Q: The target is a phosphotransferase system HPr family protein from Spirochaetota: MVNRELTVCNRAGIHARPAANIVKLANKFKSELFLEKETMKINGKSIMGIITLGATYQSKINMICEGPDEQEMADAIQNLFKNRFEE

The starting design is a 69-residue minibinder: SESSQLKQELEQLIKNAKNAEELVEGIAKMLERNPKKTIRLLIKFKREGTEELRRQFGPERYEELIAAL

Modelled complex:
Amino acid sequence: MVNRELTVCNRAGIHARPAANIVKLANKFKSELFLEKETMKINGKSIMGIITLGATYQSKINMICEGPDEQEMADAIQNLFKNRFEE
Amino acid sequence: SESSQLKQELEQLIKNAKNAEELVEGIAKMLERNPKKTIRLLIKFKREGTEELRRQFGPERYEELIAAL
Repeated sequence: MVNRELTVCNRAGIHARPAANIVKLANKFKSELFLEKETMKINGKSIMGIITLGATYQSKINMICEGPDEQEMADAIQNLFKNRFEE
Repeated sequence: SESSQLKQELEQLIKNAKNAEELVEGIAKMLERNPKKTIRLLIKFKREGTEELRRQFGPERYEELIAAL
């Protein structure tokens, strides 16, 4: 299990396009992805789940990756957050 | 109506998508064009899901698609 804190660097926050990019990237890995903000934990492979998180600019999000490629998934998702969801 | 057109668009997307990636991309495009109505439609679809769609796609594919939403 990999648990890391992410920061939303996109000024518009996590809207439809960032959410889709997260899901598409996460689906390249076998591991499960969960994102947690405050008391809400959602499935990071669910586009509606991510949108429901309501993450705005500079929000802190806990990322939890669990599975055979959890480290690779965590690195990829963290990089996507750092690059403002442009990958 | 606009709601009927969006519903038909979602149903067609679900029917034609080959995998979760294509479904998610199509959903993203719908959300970009009409975020409030698309969100309302997706909430209704997840909550109400129909036996007809489950039978059409089979329970495993239907649940796979719902999970991506």

Where do they meet?

A: On a mostly helical site. Binder helix 2 covers the target's A16, A20, V23 and I47 and pairs glutamates with its R17 and K24. Helix 3 meets target M48, and the binder's tail hydrogen-bonds with target S46, I47 and M48. All structures and binding outcomes here are predicted, not measured.

Q: Is the effect on affinity positive, negative or null for E to Q at binder position 21 with L to W at 69?

A: Strongly negative, by prediction. Originally E21 rests against target K24, and the terminal L69 hydrogen-bonds through its backbone to target S46 and M48. The variant cannot be placed reliably, so neither change can be singled out.

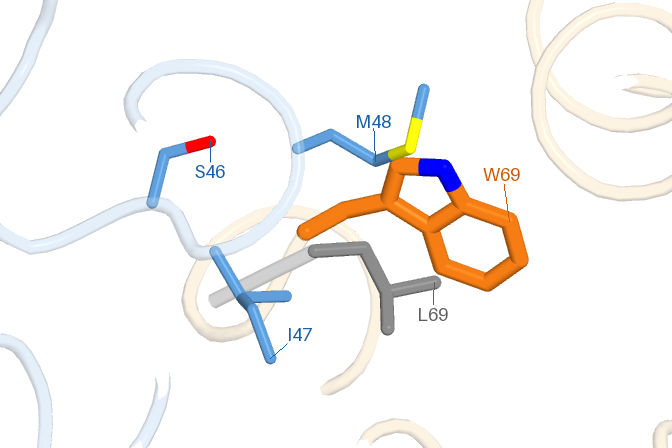
L to W at 69 near target S46, I47 and M48, with the old side chain gray, the new orange and target residues blue. Each close-up shows one of several predicted models, with close polar atoms joined by dashes; the text counts only contacts that most of the models share.

Q: Is binding worse or better with E to F at 25 and L to E at 42?

A: Predicted to be far worse, with no dependable bound arrangement. Phenylalanine cannot keep E25's salt bridges to target R17 and K24, and glutamate probably suits the greasy target M48 poorly.

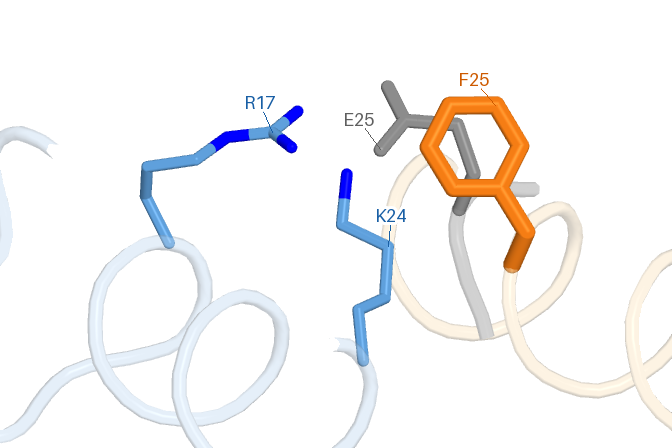
E to F at 25, overlaid on the earlier pose, with target R17 and K24.

Q: Does K to Y at 46 with A to R at 67 reduce affinity?

A: Yes, modelled affinity decreases. Before and after, position 46 in helix 3 lacks a lasting contact and 67 in helix 4 only grazes target K45 and S46. The contacts don't explain the loss.

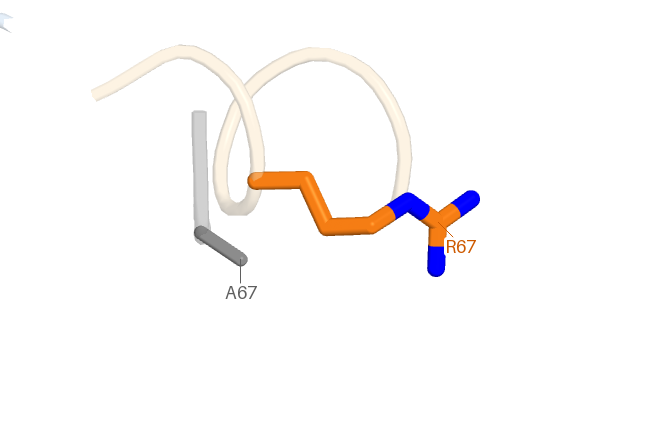
A to R at 67, with no target residue near enough to draw.

Q: In what direction, if any, would E to T at 25 and K to W at 29 move binding?

A: It is expected to stay roughly put. T25 trades the salt bridges for a hydrogen bond to target K24, and W29 loses lysine's faint contact with target R17. Binder A28 settles against target A16, perhaps compensating. The start remains the working design.

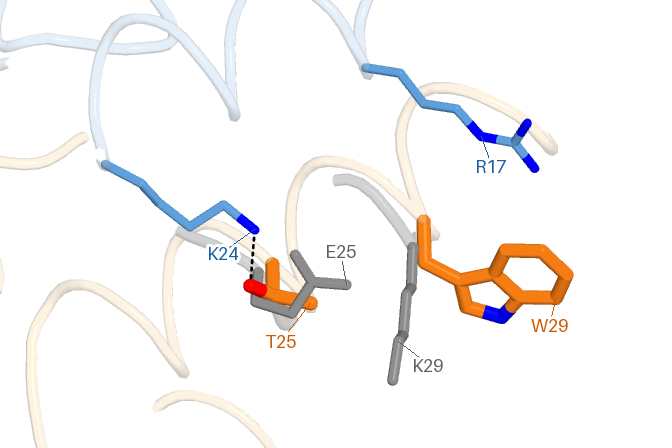
E to T at 25 and K to W at 29, with target R17 and K24.

Q: What is the effect of E to Y at 25 with L to I at 42?

A: Negative, in the prediction. I42 still meets target M48, but Y25 finds no stable partner, so the lost salt bridges are a plausible cause.

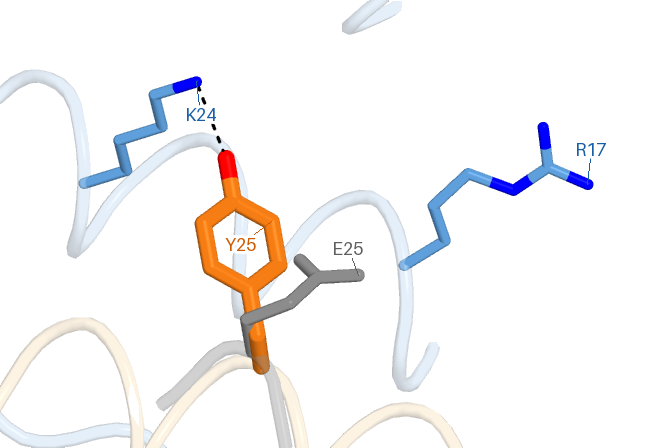
E to Y at 25, with target R17 and K24.

Q: Is binding worse or better with E to D at 21 and A to L at 68?

A: Better, as modelled, and this becomes the working design. D21 still lies against target K24, and L68 in helix 4 keeps the backbone hydrogen bond to target I47. Binder L31 and I39 gain contacts with target I51 and M48 respectively, though L69 loses its bond to M48. Broader hydrophobic packing may explain the gain.

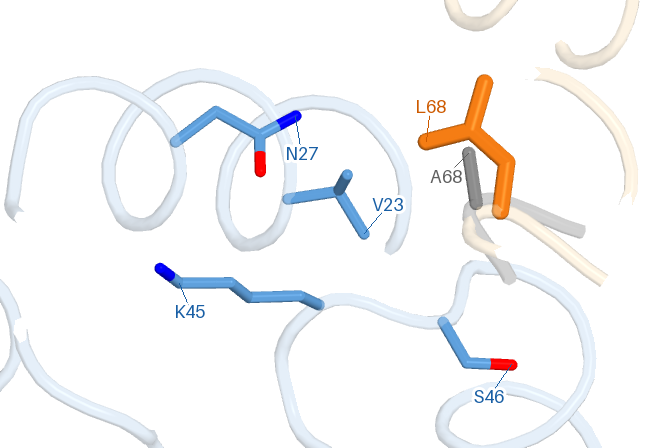
A to L at 68, with target V23, N27, K45 and S46.

Q: Does E to A at 32 with L to E at 68 reduce affinity?

A: Yes, predicted affinity falls sharply. A32 loses the salt bridge to target R17, and E68 hydrogen-bonds to target N27 instead of I47. The new L31 and I39 contacts also vanish, so both charge pairing and packing probably suffer.

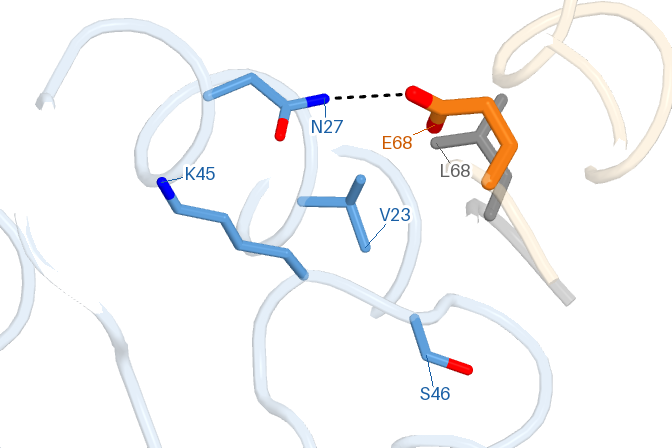
L to E at 68, with target V23, N27, K45 and S46.

Q: Which way would I to W at 27 and A to Q at 28 move binding?

A: Downward, by prediction. In helix 2, W27 retains the contact with target I47, while Q28 presses on target A16, R17 and A20, which alanine only skims. Binder E25 loses its bridge to R17, possibly through crowding.

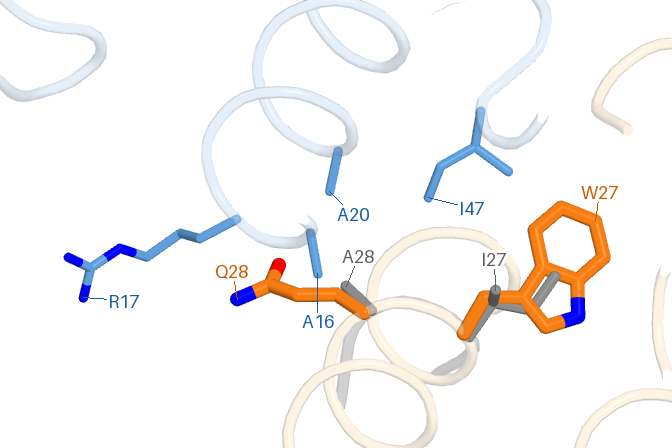
A to Q at 28 and I to W at 27, with target A16, R17, A20 and I47.

Q: Is K to T at 29 with L to I at 42 positive, negative or null?

A: The computed effect is negative. Position 29 still brushes target R17 and 42 still meets target M48, so the contacts offer little explanation. Both variants carrying I42 lose ground, hinting that leucine's shape matters.

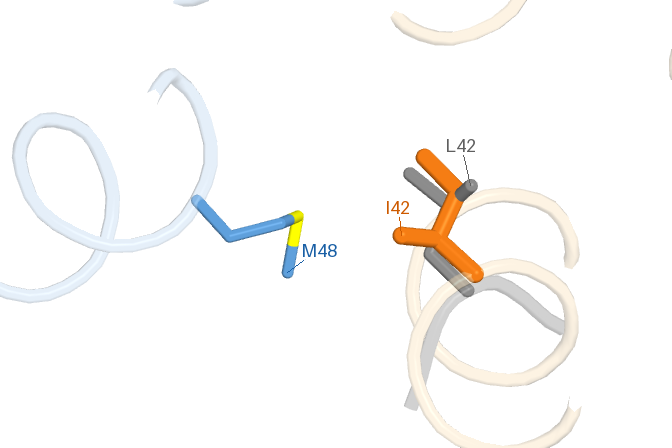
L to I at 42, with target M48.

Q: Is binding worse or better with E to D at 25 and L to A at 68?

A: Predicted to be worse. The shorter D25 bridges to target K24 but no longer R17. A68 keeps its backbone bond to target I47, but binder I39 leaves target M48. Either loss could contribute.

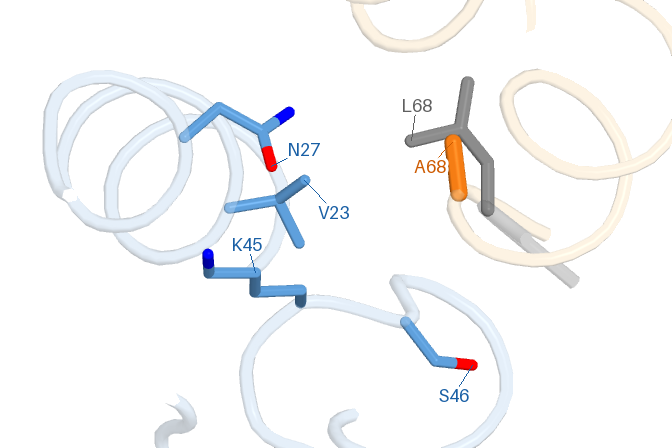
L to A at 68, with target V23, N27, K45 and S46.

Q: Does L to V at 31 with A to W at 67 lower affinity?

A: Yes, it drops in the model. Like leucine, V31 touches target A16 and I51, while W67 stays peripheral, near target S46. The contacts show no clear cause.

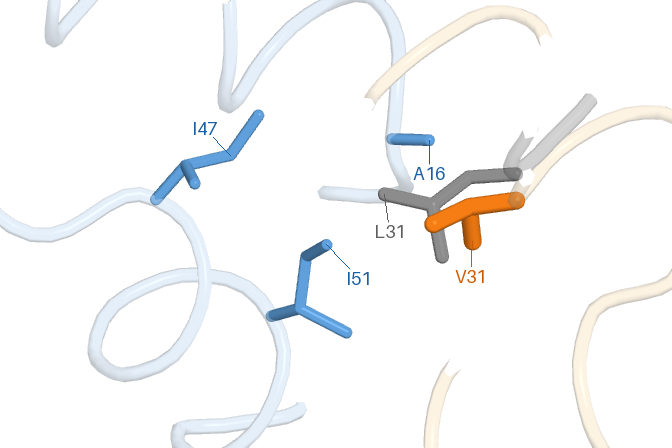
L to V at 31, with target A16, I47 and I51.

Q: Where would E to R at 32 and L to Y at 68 take binding?

A: Steeply downward, by prediction, with no trustworthy placement. Arginine replaces a salt-bridge partner of target R17 with a like charge, which probably repels it. Tyrosine may also disturb position 68's backbone bond to target I47.

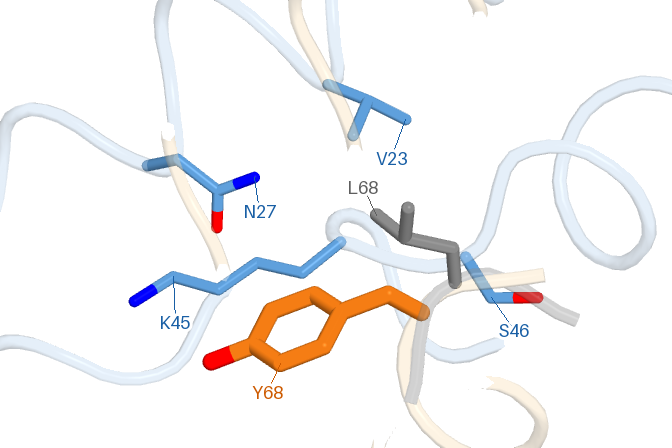
L to Y at 68, with target V23, N27, K45 and S46.

Q: What effect does K to H at 29 with L to E at 69 have?

A: A large negative one, as computed. H29 loses the faint contact with target R17. E69 gives up the bond to target S46 and lies against target I42, while binder L68 loses its bond to target I47. The added charge may dislodge the tail.

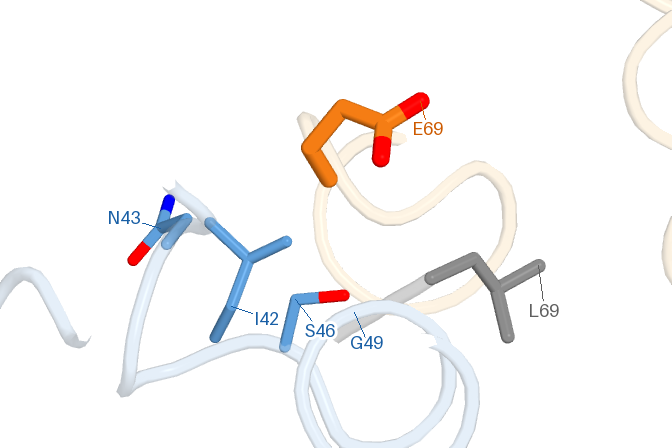
L to E at 69, with the old binder overlaid on the new pose, near target I42, N43, S46 and G49.

Q: Is binding worse or better with I to R at 27 and L to A at 42?

A: Far worse, in the prediction. R27 keeps target I47 and reaches target M48, which A42 still touches. Contacts persist, but a charge against these nonpolar residues is probably costly, and alanine offers less surface than leucine.

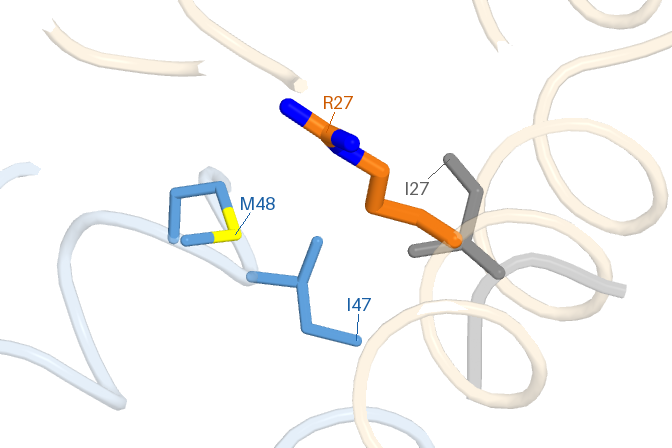
I to R at 27, with target I47 and M48.

Q: Does E to D at 25 with L to I at 69 reduce affinity?

A: No, predicted affinity seems steady, and the working design stands. D25 again bridges only to target K24, and I69 preserves the backbone bond to target S46. This suggests that the earlier loss with D25 owes more to alanine at 68.

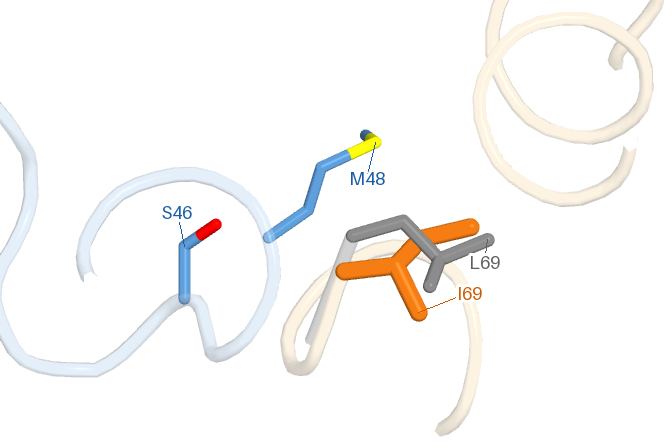
L to I at 69, with target S46 and M48.

Q: In what direction would K to D at 29 and I to M at 39 move binding?

A: Upward, as modelled, and both changes enter the working design. D29 forms a salt bridge with target R17, which lysine only grazes. M39 in helix 3 keeps the contact with target M48, now joined by binder I43 and L69. Charge matching, closer packing or both may be responsible.

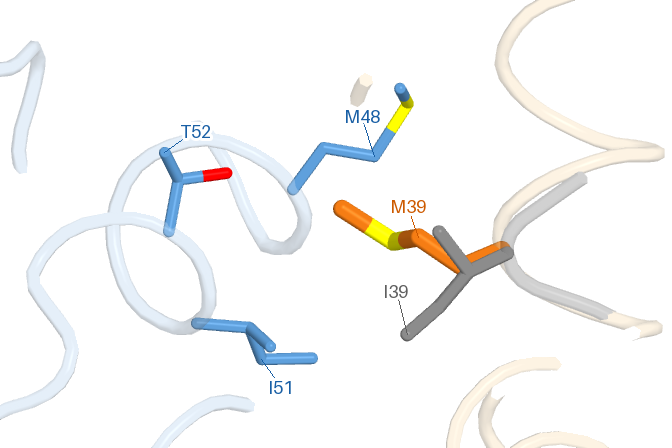
I to M at 39, with target M48, I51 and T52.

Q: On this working design, is E to D at 25 with L to I at 69 positive, negative or null?

A: About null, by prediction, so neither is kept. D25 holds the bridges to target R17 and K24, and I69 meets target S46 and M48 as leucine does.

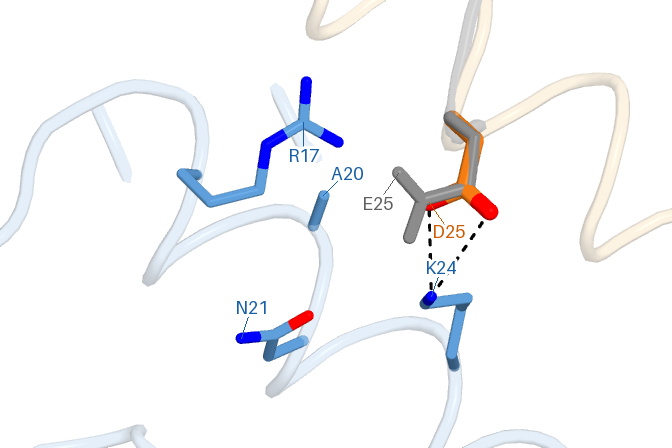
E to D at 25, with target R17, A20, N21 and K24.

Q: Which design is best overall?

A: The one with E to D at 21, K to D at 29, I to M at 39 and A to L at 68, predicted to bind far better than the start: SESSQLKQELEQLIKNAKNADELVEGIADMLERNPKKTMRLLIKFKREGTEELRRQFGPERYEELIALL

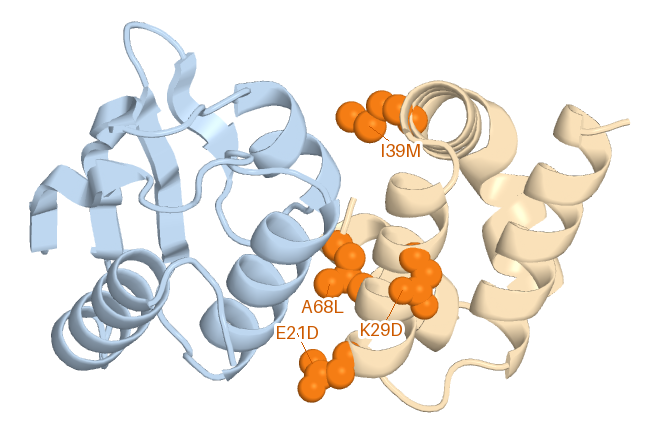
The final complex, target pale blue and binder pale orange, with the changed side chains as orange spheres.

Q: What does this target want from a binder?

A: The predictions favor acidic side chains at binder positions 25, 29 and 32, facing target R17 and K24, with D21 alongside K24. They favor nonpolar V24, I27 and L31 over the target's A16, A20, V23 and I47, and binder M39, L42 and I43 around target M48. In the tail, they favor leucine at 68 and leucine or isoleucine at 69, with backbone bonds to target I47 and S46.

They disfavor charges at 27, 42, 68 and 69, losing the acid at 32, aromatics at 25 and bulk at 67. Because the changes come in pairs, each single-position preference remains an inference.